Side-chain requirements of a minibinder against a DUF386 domain-containing protein

A binder for the chosen site on this DUF386 domain-containing protein, from the PVC group, has to match a surface of mixed chemistry. Strands and their neighbouring loops present aliphatic and aromatic side chains alongside acidic, basic and neutral polar ones. Covering the nonpolar groups is generally favourable, but any polar group that loses its water in the process needs a new partner. The variants of a 66-residue helical minibinder compared here show how individual side chains bear on that balance. All structures and binding outcomes are computed predictions, and none has been measured in an experiment.

The target sequence is: MVTDSLTNAKMYYGLGERIAKALQYLQEHDGTRLPLGKTPIDGDQIFALVQDNTTKPKAEGVWEAHRKYIDVQFVAAGVEQMGWAKVDTLTVKKPYDADADYALFDGSGDFLTVSAGSFTIFFPQDGHIPGVAVNDQPSAVRKIVVKVAVD

The starting binder sequence is: GHKFLKKKLRKAFKELGKSDDYFLVDFKEIVKHIEKYGRDRKKLFKFLMEQGFLADEAEHILEAMK

Folding the sequences together gives this model.
Amino acid sequence: MVTDSLTNAKMYYGLGERIAKALQYLQEHDGTRLPLGKTPIDGDQIFALVQDNTTKPKAEGVWEAHRKYIDVQFVAAGVEQMGWAKVDTLTVKKPYDADADYALFDGSGDFLTVSAGSFTIFFPQDGHIPGVAVNDQPSAVRKIVVKVAVD
Amino acid sequence: GHKFLKKKLRKAFKELGKSDDYFLVDFKEIVKHIEKYGRDRKKLFKFLMEQGFLADEAEHILEAMK
Repeated sequence: MVTDSLTNAKMYYGLGERIAKALQYLQEHDGTRLPLGKTPIDGDQIFALVQDNTTKPKAEGVWEAHRKYIDVQFVAAGVEQMGWAKVDTLTVKKPYDADADYALFDGSGDFLTVSAGSFTIFFPQDGHIPGVAVNDQPSAVRKIVVKVAVD
Repeated sequence: GHKFLKKKLRKAFKELGKSDDYFLVDFKEIVKHIEKYGRDRKKLFKFLMEQGFLADEAEHILEAMK
């Protein structure tokens, strides 16, 4: 798992060419002005999901992980907490579904606050709960999730 | 048809805490998908995940659409 300000994105280009392209996309666009929905960046290998969400109380969060795509989750406006845990410390709740590229888990982990201008990278080994309200106070968040194919 | 579908979706979005402005965008895309492909659970769930809904949000919408 990586979390940092987008101003430091160059430090992470070495993680892979597709991750570098995802971070460069975020650097080259004003995330508050992107159209809502799905935008291809490189076919189905890299695409952006632009979302306007309301954060939810921590108790409503569910642990998830992906296998086909890496998540590069950028907060363009607002603030949310993101839960993180190694998947191998979690208990399977719903087995992996290859069509929708997800599995669900029960367990516990650490929560970090991610504010506007910051991103978090979740790899397949990273169980996560995005969209958690800070202090259980729901608030509006503009997010850009760039999905980056592993293979 | 559309009235009943839209009413179910609006209720589900309210329960999920979605804002009115953003309800209209995501709401319209879900209606378009259902009109084109029907209510097949696998296809609809995959579509919702591709639109950025969390897995539990997608399950909530699927249950509301029964």

In the starting model, the binder's second helix lays Y22 against target L36 and D52, and V25 against target L36. From the third helix, F45 and M49 both cover target A100 and Y102. Binder L54, in the following loop, rests on target P130, while in the fourth helix A55 meets target Y102 and L104, and E59 pairs with target K94. The backbones of two binder loop glycines, G17 and G52, form hydrogen bonds to target T54 and Q51, respectively.

Each candidate carries a single substitution in the binder and is compared with the template, meaning the best design up to that point. The starting sequence is the first template.

The substitution L16->Y, in the first helix, is predicted to be damaging. The leucine only grazes target K56, and the tyrosine variant cannot be placed on the target with confidence. The larger, stiffer ring may be hard to accommodate, but there are no reliable new contacts to test that idea. L16 is retained.

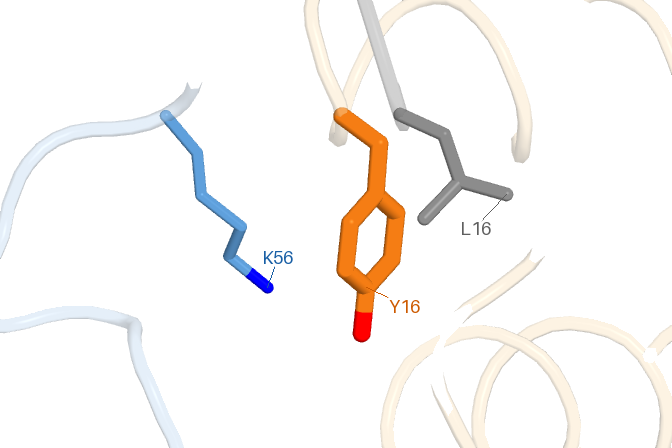
Binder L16->Y beside target K56, with the old side chain in gray, the new one in orange and the target residue in blue. Here and below, any dashes link polar atoms that lie close in one sampled model; some don't hold up in repeat predictions, and the text doesn't count them.

In the fourth helix, E57->Y is predicted to be severely damaging. The glutamate makes marginal contact with target K56, and with tyrosine no dependable binding arrangement emerges. Losing a negative charge near that lysine could contribute, although so light a contact hardly accounts for the size of the effect.

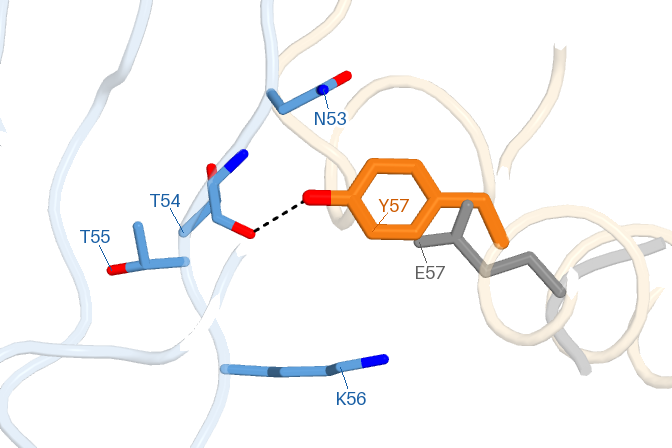
Binder E57->Y with target N53, T54, T55 and K56.

The candidate carrying K46->R, in the third helix, is predicted to be highly advantageous. Whereas the lysine scarcely reaches target D99, the arginine lies against that residue and donates a hydrogen bond to its backbone. Both side chains are positive, so the benefit probably comes from the reach of arginine and its flat guanidinium group, which offers several hydrogen-bond donors. This candidate becomes the template.

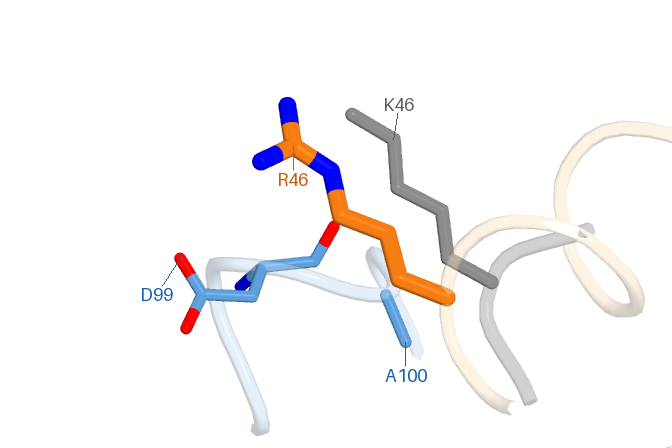
Binder K46->R near target D99 and A100.

For S19->A, in the loop after the first helix, the prediction is strongly damaging. The serine sits against target D52 and forms a hydrogen bond with it, while the alanine merely brushes target T54. A contact appears elsewhere, between binder D56 and target V62, without making up the loss. The likely lesson is that the target aspartate needs a polar partner here, and S19 stays.

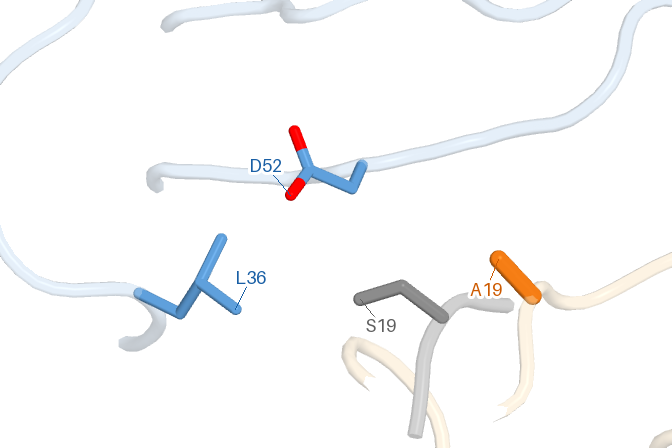
Binder S19->A with target L36 and D52.

Q51->K, in the binder's third helix, is predicted to be very damaging. The glutamine lightly touches target K38, L49 and the target's own Q51, whereas the lysine variant has no trustworthy position on the target. Repulsion between the new lysine and target K38 is a plausible cause. The template is unchanged.

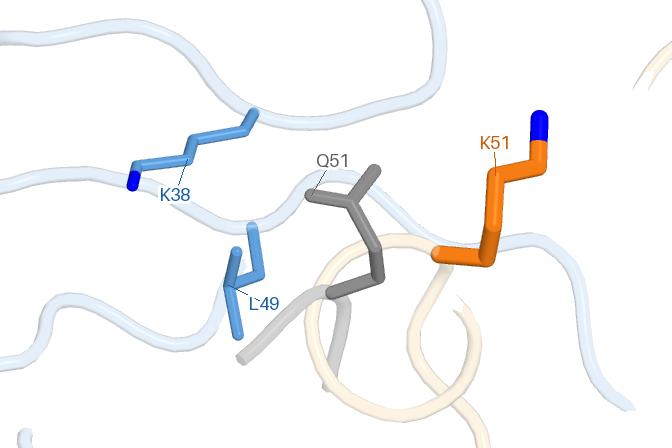
Binder Q51->K beside target K38 and L49.

Also in the third helix, K42->R is predicted to be strongly advantageous. The lysine makes slight contact with target D99, and the arginine has no persistent target contact in this model. The visible gain is one helical turn away, where binder R46 now forms a salt bridge with target D99. The effect may therefore be indirect, with R42 helping to position its neighbour. The new template carries both arginines.

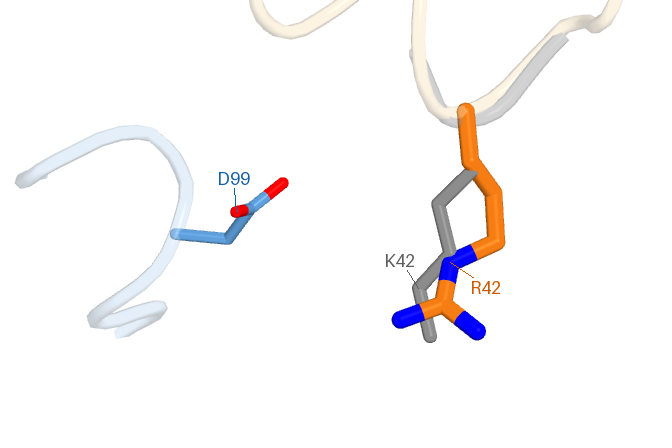
Binder K42->R and target D99.

D56->Q, in the fourth helix, is predicted to be tolerated, with essentially no change in standing. The aspartate has no lasting contact with the target, while the longer, neutral glutamine reaches target V62. An added contact evidently need not improve a design, and the substitution is not carried forward.

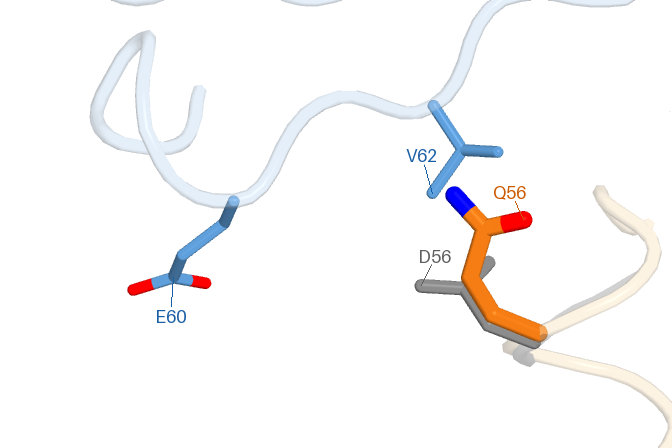
Binder D56->Q with target E60 and V62.

A severely damaging outcome is predicted for F45->I, in the third helix. The phenylalanine spans target A100 and Y102, but the isoleucine retains only Y102, and the binder shifts on the target. Binder S19 loses its hydrogen bond and packing with target D52, and binder Y22 loses a contact that it makes with target Q51 in the template. New salt bridges from binder E50 to target K38 and from binder D56 to target K56, together with a contact between D56 and target V62, do not compensate. The broad aromatic ring appears to help seat the whole binder, and it is kept.

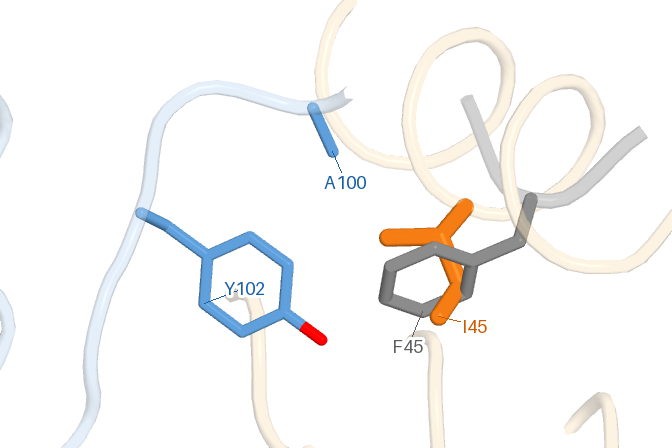
Binder F45->I beside target A100 and Y102.

The substitution A55->I, in the fourth helix, is predicted to be highly damaging. The alanine methyl group fits against target Y102 and L104, and with isoleucine the modelled complex becomes uncertain. Although those neighbours suit a nonpolar side chain, there is probably too little room for a larger, branched one.

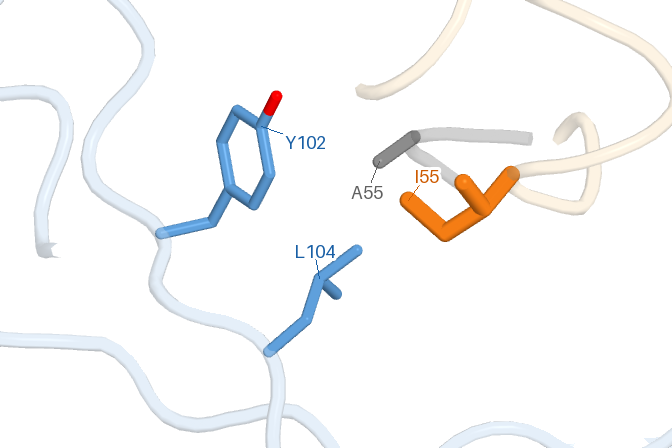
Binder A55->I with target Y102 and L104.

In the second helix, V25->A is predicted to be strongly damaging. Both valine and alanine contact target L36, but the variant loses the salt bridge between binder R46 and target D99. The smaller side chain may support the interface or the binder's own fold less well, though the local contacts do not settle the matter. V25 remains.

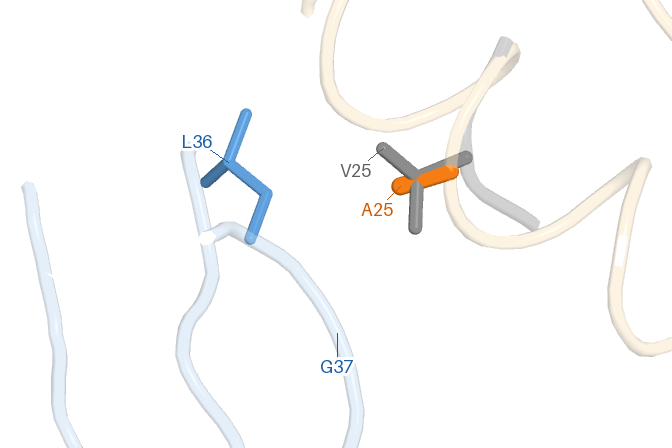
Binder V25->A near target L36 and G37.

With M49->R, in the third helix, the prediction is severely damaging. The methionine shares target A100 and Y102 with binder F45, while the arginine variant yields no reliable docking geometry. A flexible, nonpolar chain suits this patch, and a charged group would presumably be costly to strip of water there.

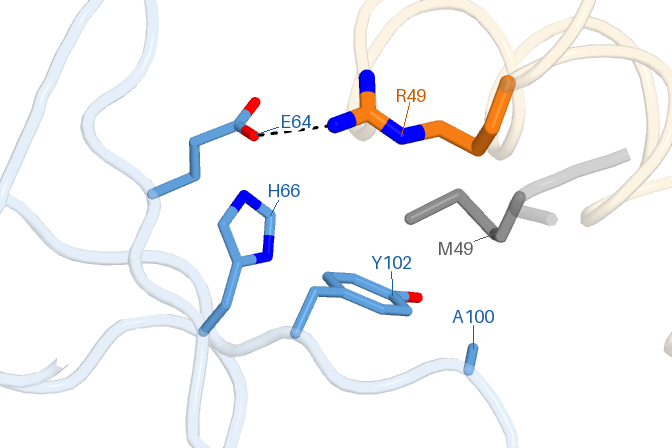
Binder M49->R with target E64, H66, A100 and Y102.

The candidate with Q51->V in the third helix is predicted to be very damaging. Of the glutamine's glancing contacts with target K38, L49 and Q51, the valine preserves only the one with L49. Its shorter reach or its weaker preference for helices may matter in this template, but such faint contacts explain the large penalty poorly.

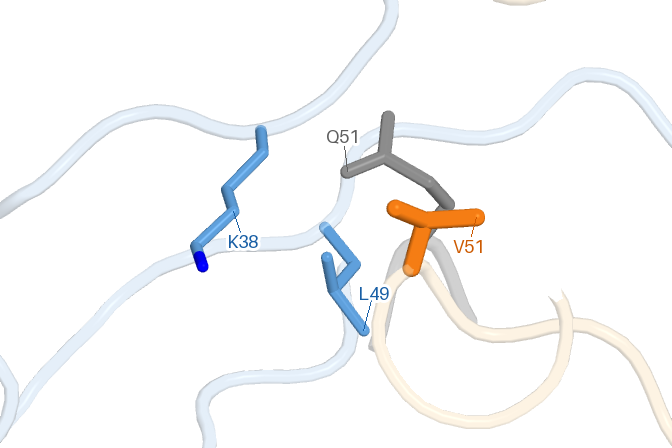
Binder Q51->V beside target K38 and L49.

L54->P, in the loop between the third and fourth helices, is predicted to be highly damaging. The leucine lies firmly against target P130, whereas the proline only skims target K56, E64 and P130. The backbone of binder A55 gains a hydrogen bond to target E64, but binder R46 loses its salt bridge with target D99. Reduced nonpolar contact and a more constrained loop could both be responsible. The template keeps L54.

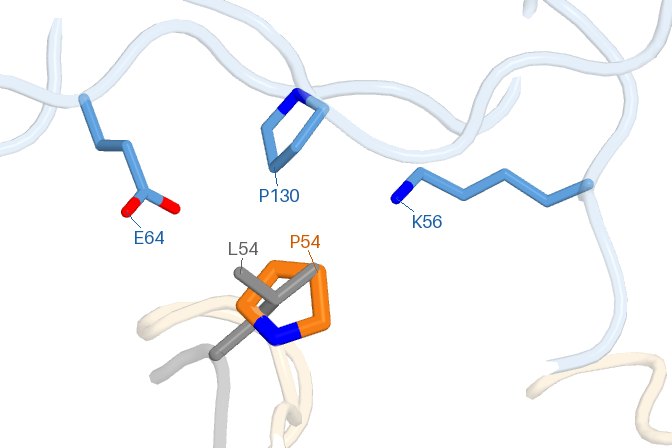
Binder L54->P with target K56, E64 and P130.

D26->Q, in the second helix, is predicted to be advantageous. The aspartate makes no consistent target contact, and the glutamine just reaches target G37. That touch seems too small to be the full explanation, and removing a charge at the edge of the interface or stabilising the helix may also help. Q26 joins R42 and R46 in the template.

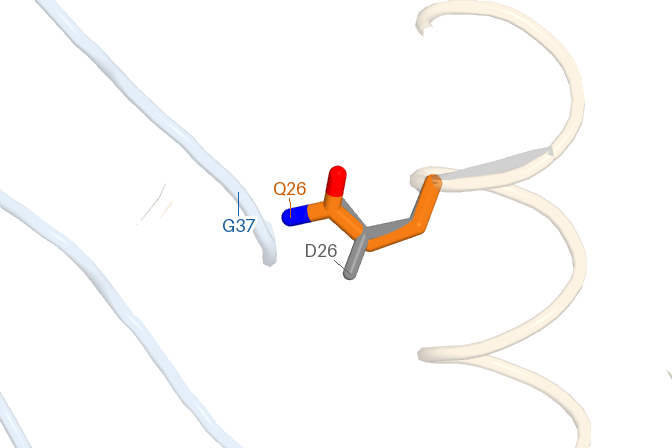
Binder D26->Q and target G37.

In the same helix, Y22->F is predicted to be tolerated, leaving the design level with the template. Either ring rests against target L36 and Q51, which suggests that the aromatic surface does the work and the hydroxyl adds little. The tyrosine is retained.

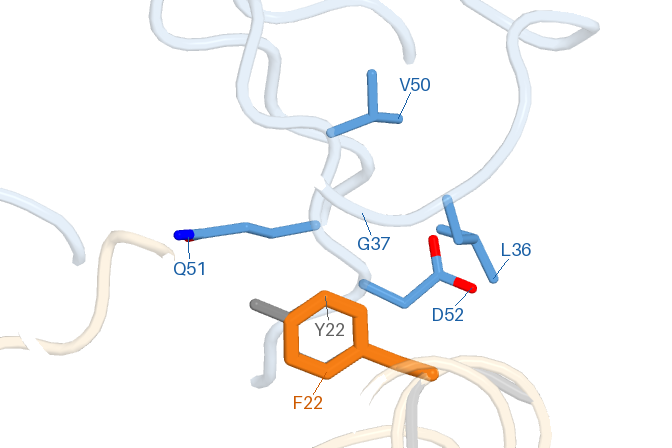
Binder Y22->F with target L36, G37, V50, Q51 and D52.

The substitution Q51->Y, in the third helix, is predicted to be tolerated, with no clear gain or loss. In the present template the binder glutamine lies more fully against target K38, and the tyrosine does likewise. A salt bridge also forms between binder E50 and target K38, but the candidate does not displace the template.

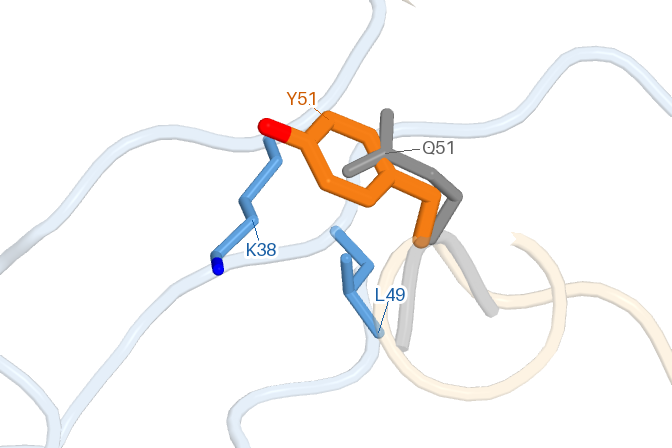
Binder Q51->Y near target K38 and L49.

At the same position, Q51->M is predicted to be tolerated and effectively neutral. Methionine maintains the glutamine's contact with target K38, and binder E50 again pairs with that lysine. Since an amide, an aromatic ring and a thioether fare alike, this contact seems not to depend on a particular functional group. Glutamine stays.

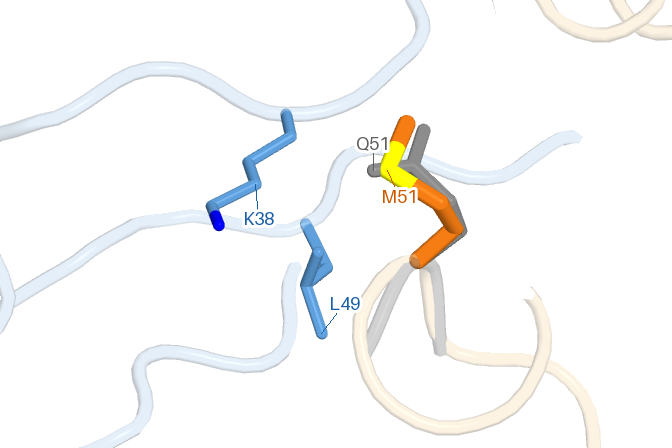
Binder Q51->M with target K38 and L49.

G17->R, in the loop after the first helix, is predicted to be tolerated, with little net change. The arginine keeps the glycine's backbone-to-backbone hydrogen bond with target T54, though not its other hydrogen bond to that residue. It also lies along target T54 and K56 and forms a salt bridge with target E60. Elsewhere, binder S19 exchanges its hydrogen bond to target D52 for one between their backbones, and binder R42 loses the salt bridge that it makes with target D99 in this template. The gains and losses appear to cancel, and G17 is kept.

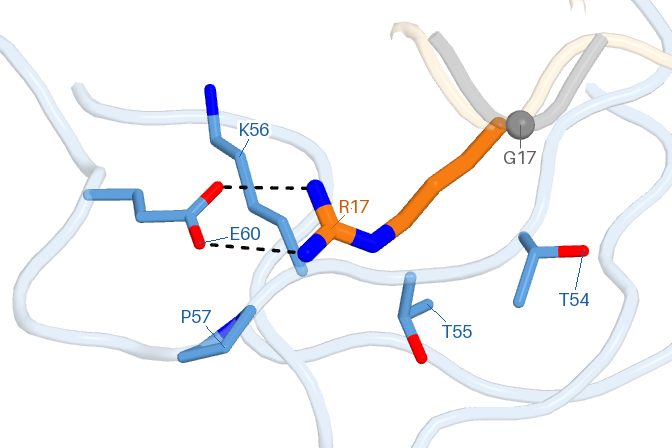
Binder G17->R with target T54, T55, K56, P57 and E60.

Made on the template that includes Q26, Q51->V is predicted to be tolerated, ranking about even with it. The valine replaces the glutamine's firmer contact with target K38 by light touches on K38 and L49, while binder E50 gains a salt bridge with K38. The same substitution is very damaging on the earlier template, which differs only at binder position 26. The E50 bridge, not gained in that case, may offset the shorter side chain here, so the cost of valine seems to depend on its surroundings. It is not adopted.

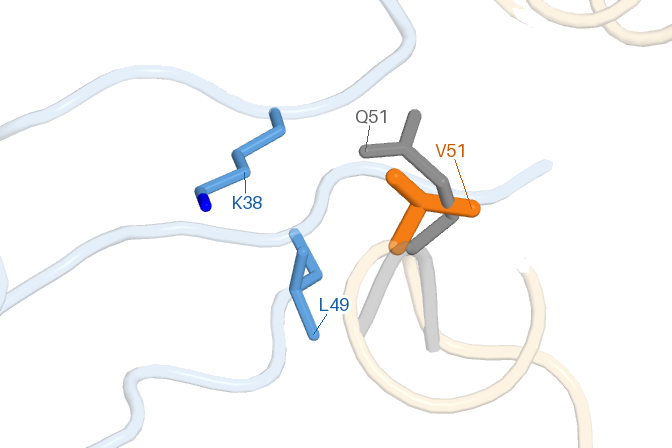
Binder Q51->V with target K38 and L49.

The best design overall combines K46->R, K42->R and D26->Q. It ranks far above the starting sequence, and its interface is predicted with confidence. In its model both arginines form salt bridges with target D99, and binder K18 makes a hydrogen bond to target N53. The starting pair between binder E59 and target K94 is no longer among the contacts.

Its sequence is: GHKFLKKKLRKAFKELGKSDDYFLVQFKEIVKHIEKYGRDRRKLFRFLMEQGFLADEAEHILEAMK

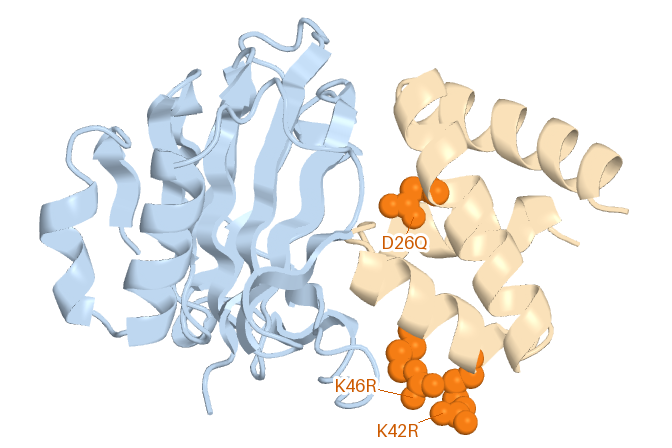
The whole final complex, with the target in pale blue, the binder in pale orange and the side chains that differ from the start as orange spheres.

Taken together, the predictions favour a binder with closely fitted nonpolar side chains over the target's hydrophobic patches. Around target A100, Y102 and L104, this means an aromatic ring at binder position 45, an uncharged, flexible methionine at 49 and a small alanine at 55. Target P130 is better served by leucine than by proline at binder position 54. Against target L36, the models prefer valine to alanine at binder position 25 and accept either tyrosine or phenylalanine at 22.

On the polar side, they favour arginine over lysine at binder positions 42 and 46, facing target D99, and a serine at 19 that can form a hydrogen bond with target D52. Backbone hydrogen bonds from binder positions 17 and 52 to target T54 and Q51 accompany these contacts. At the margins of the binder's interface, glutamine is preferred to aspartate at 26, while 17 and 56 each accept the alternative tried, and 51 accepts several uncharged side chains when Q26 is present.

The changes to avoid, by these predictions, are added bulk at binder position 55, positive charge at 49 or 51, smaller side chains at 19, 25, 45 or 54, and tyrosine at 16 or 57. New contacts alone are a poor guide to predicted binding, particularly when they come at the expense of those with target D52 and D99.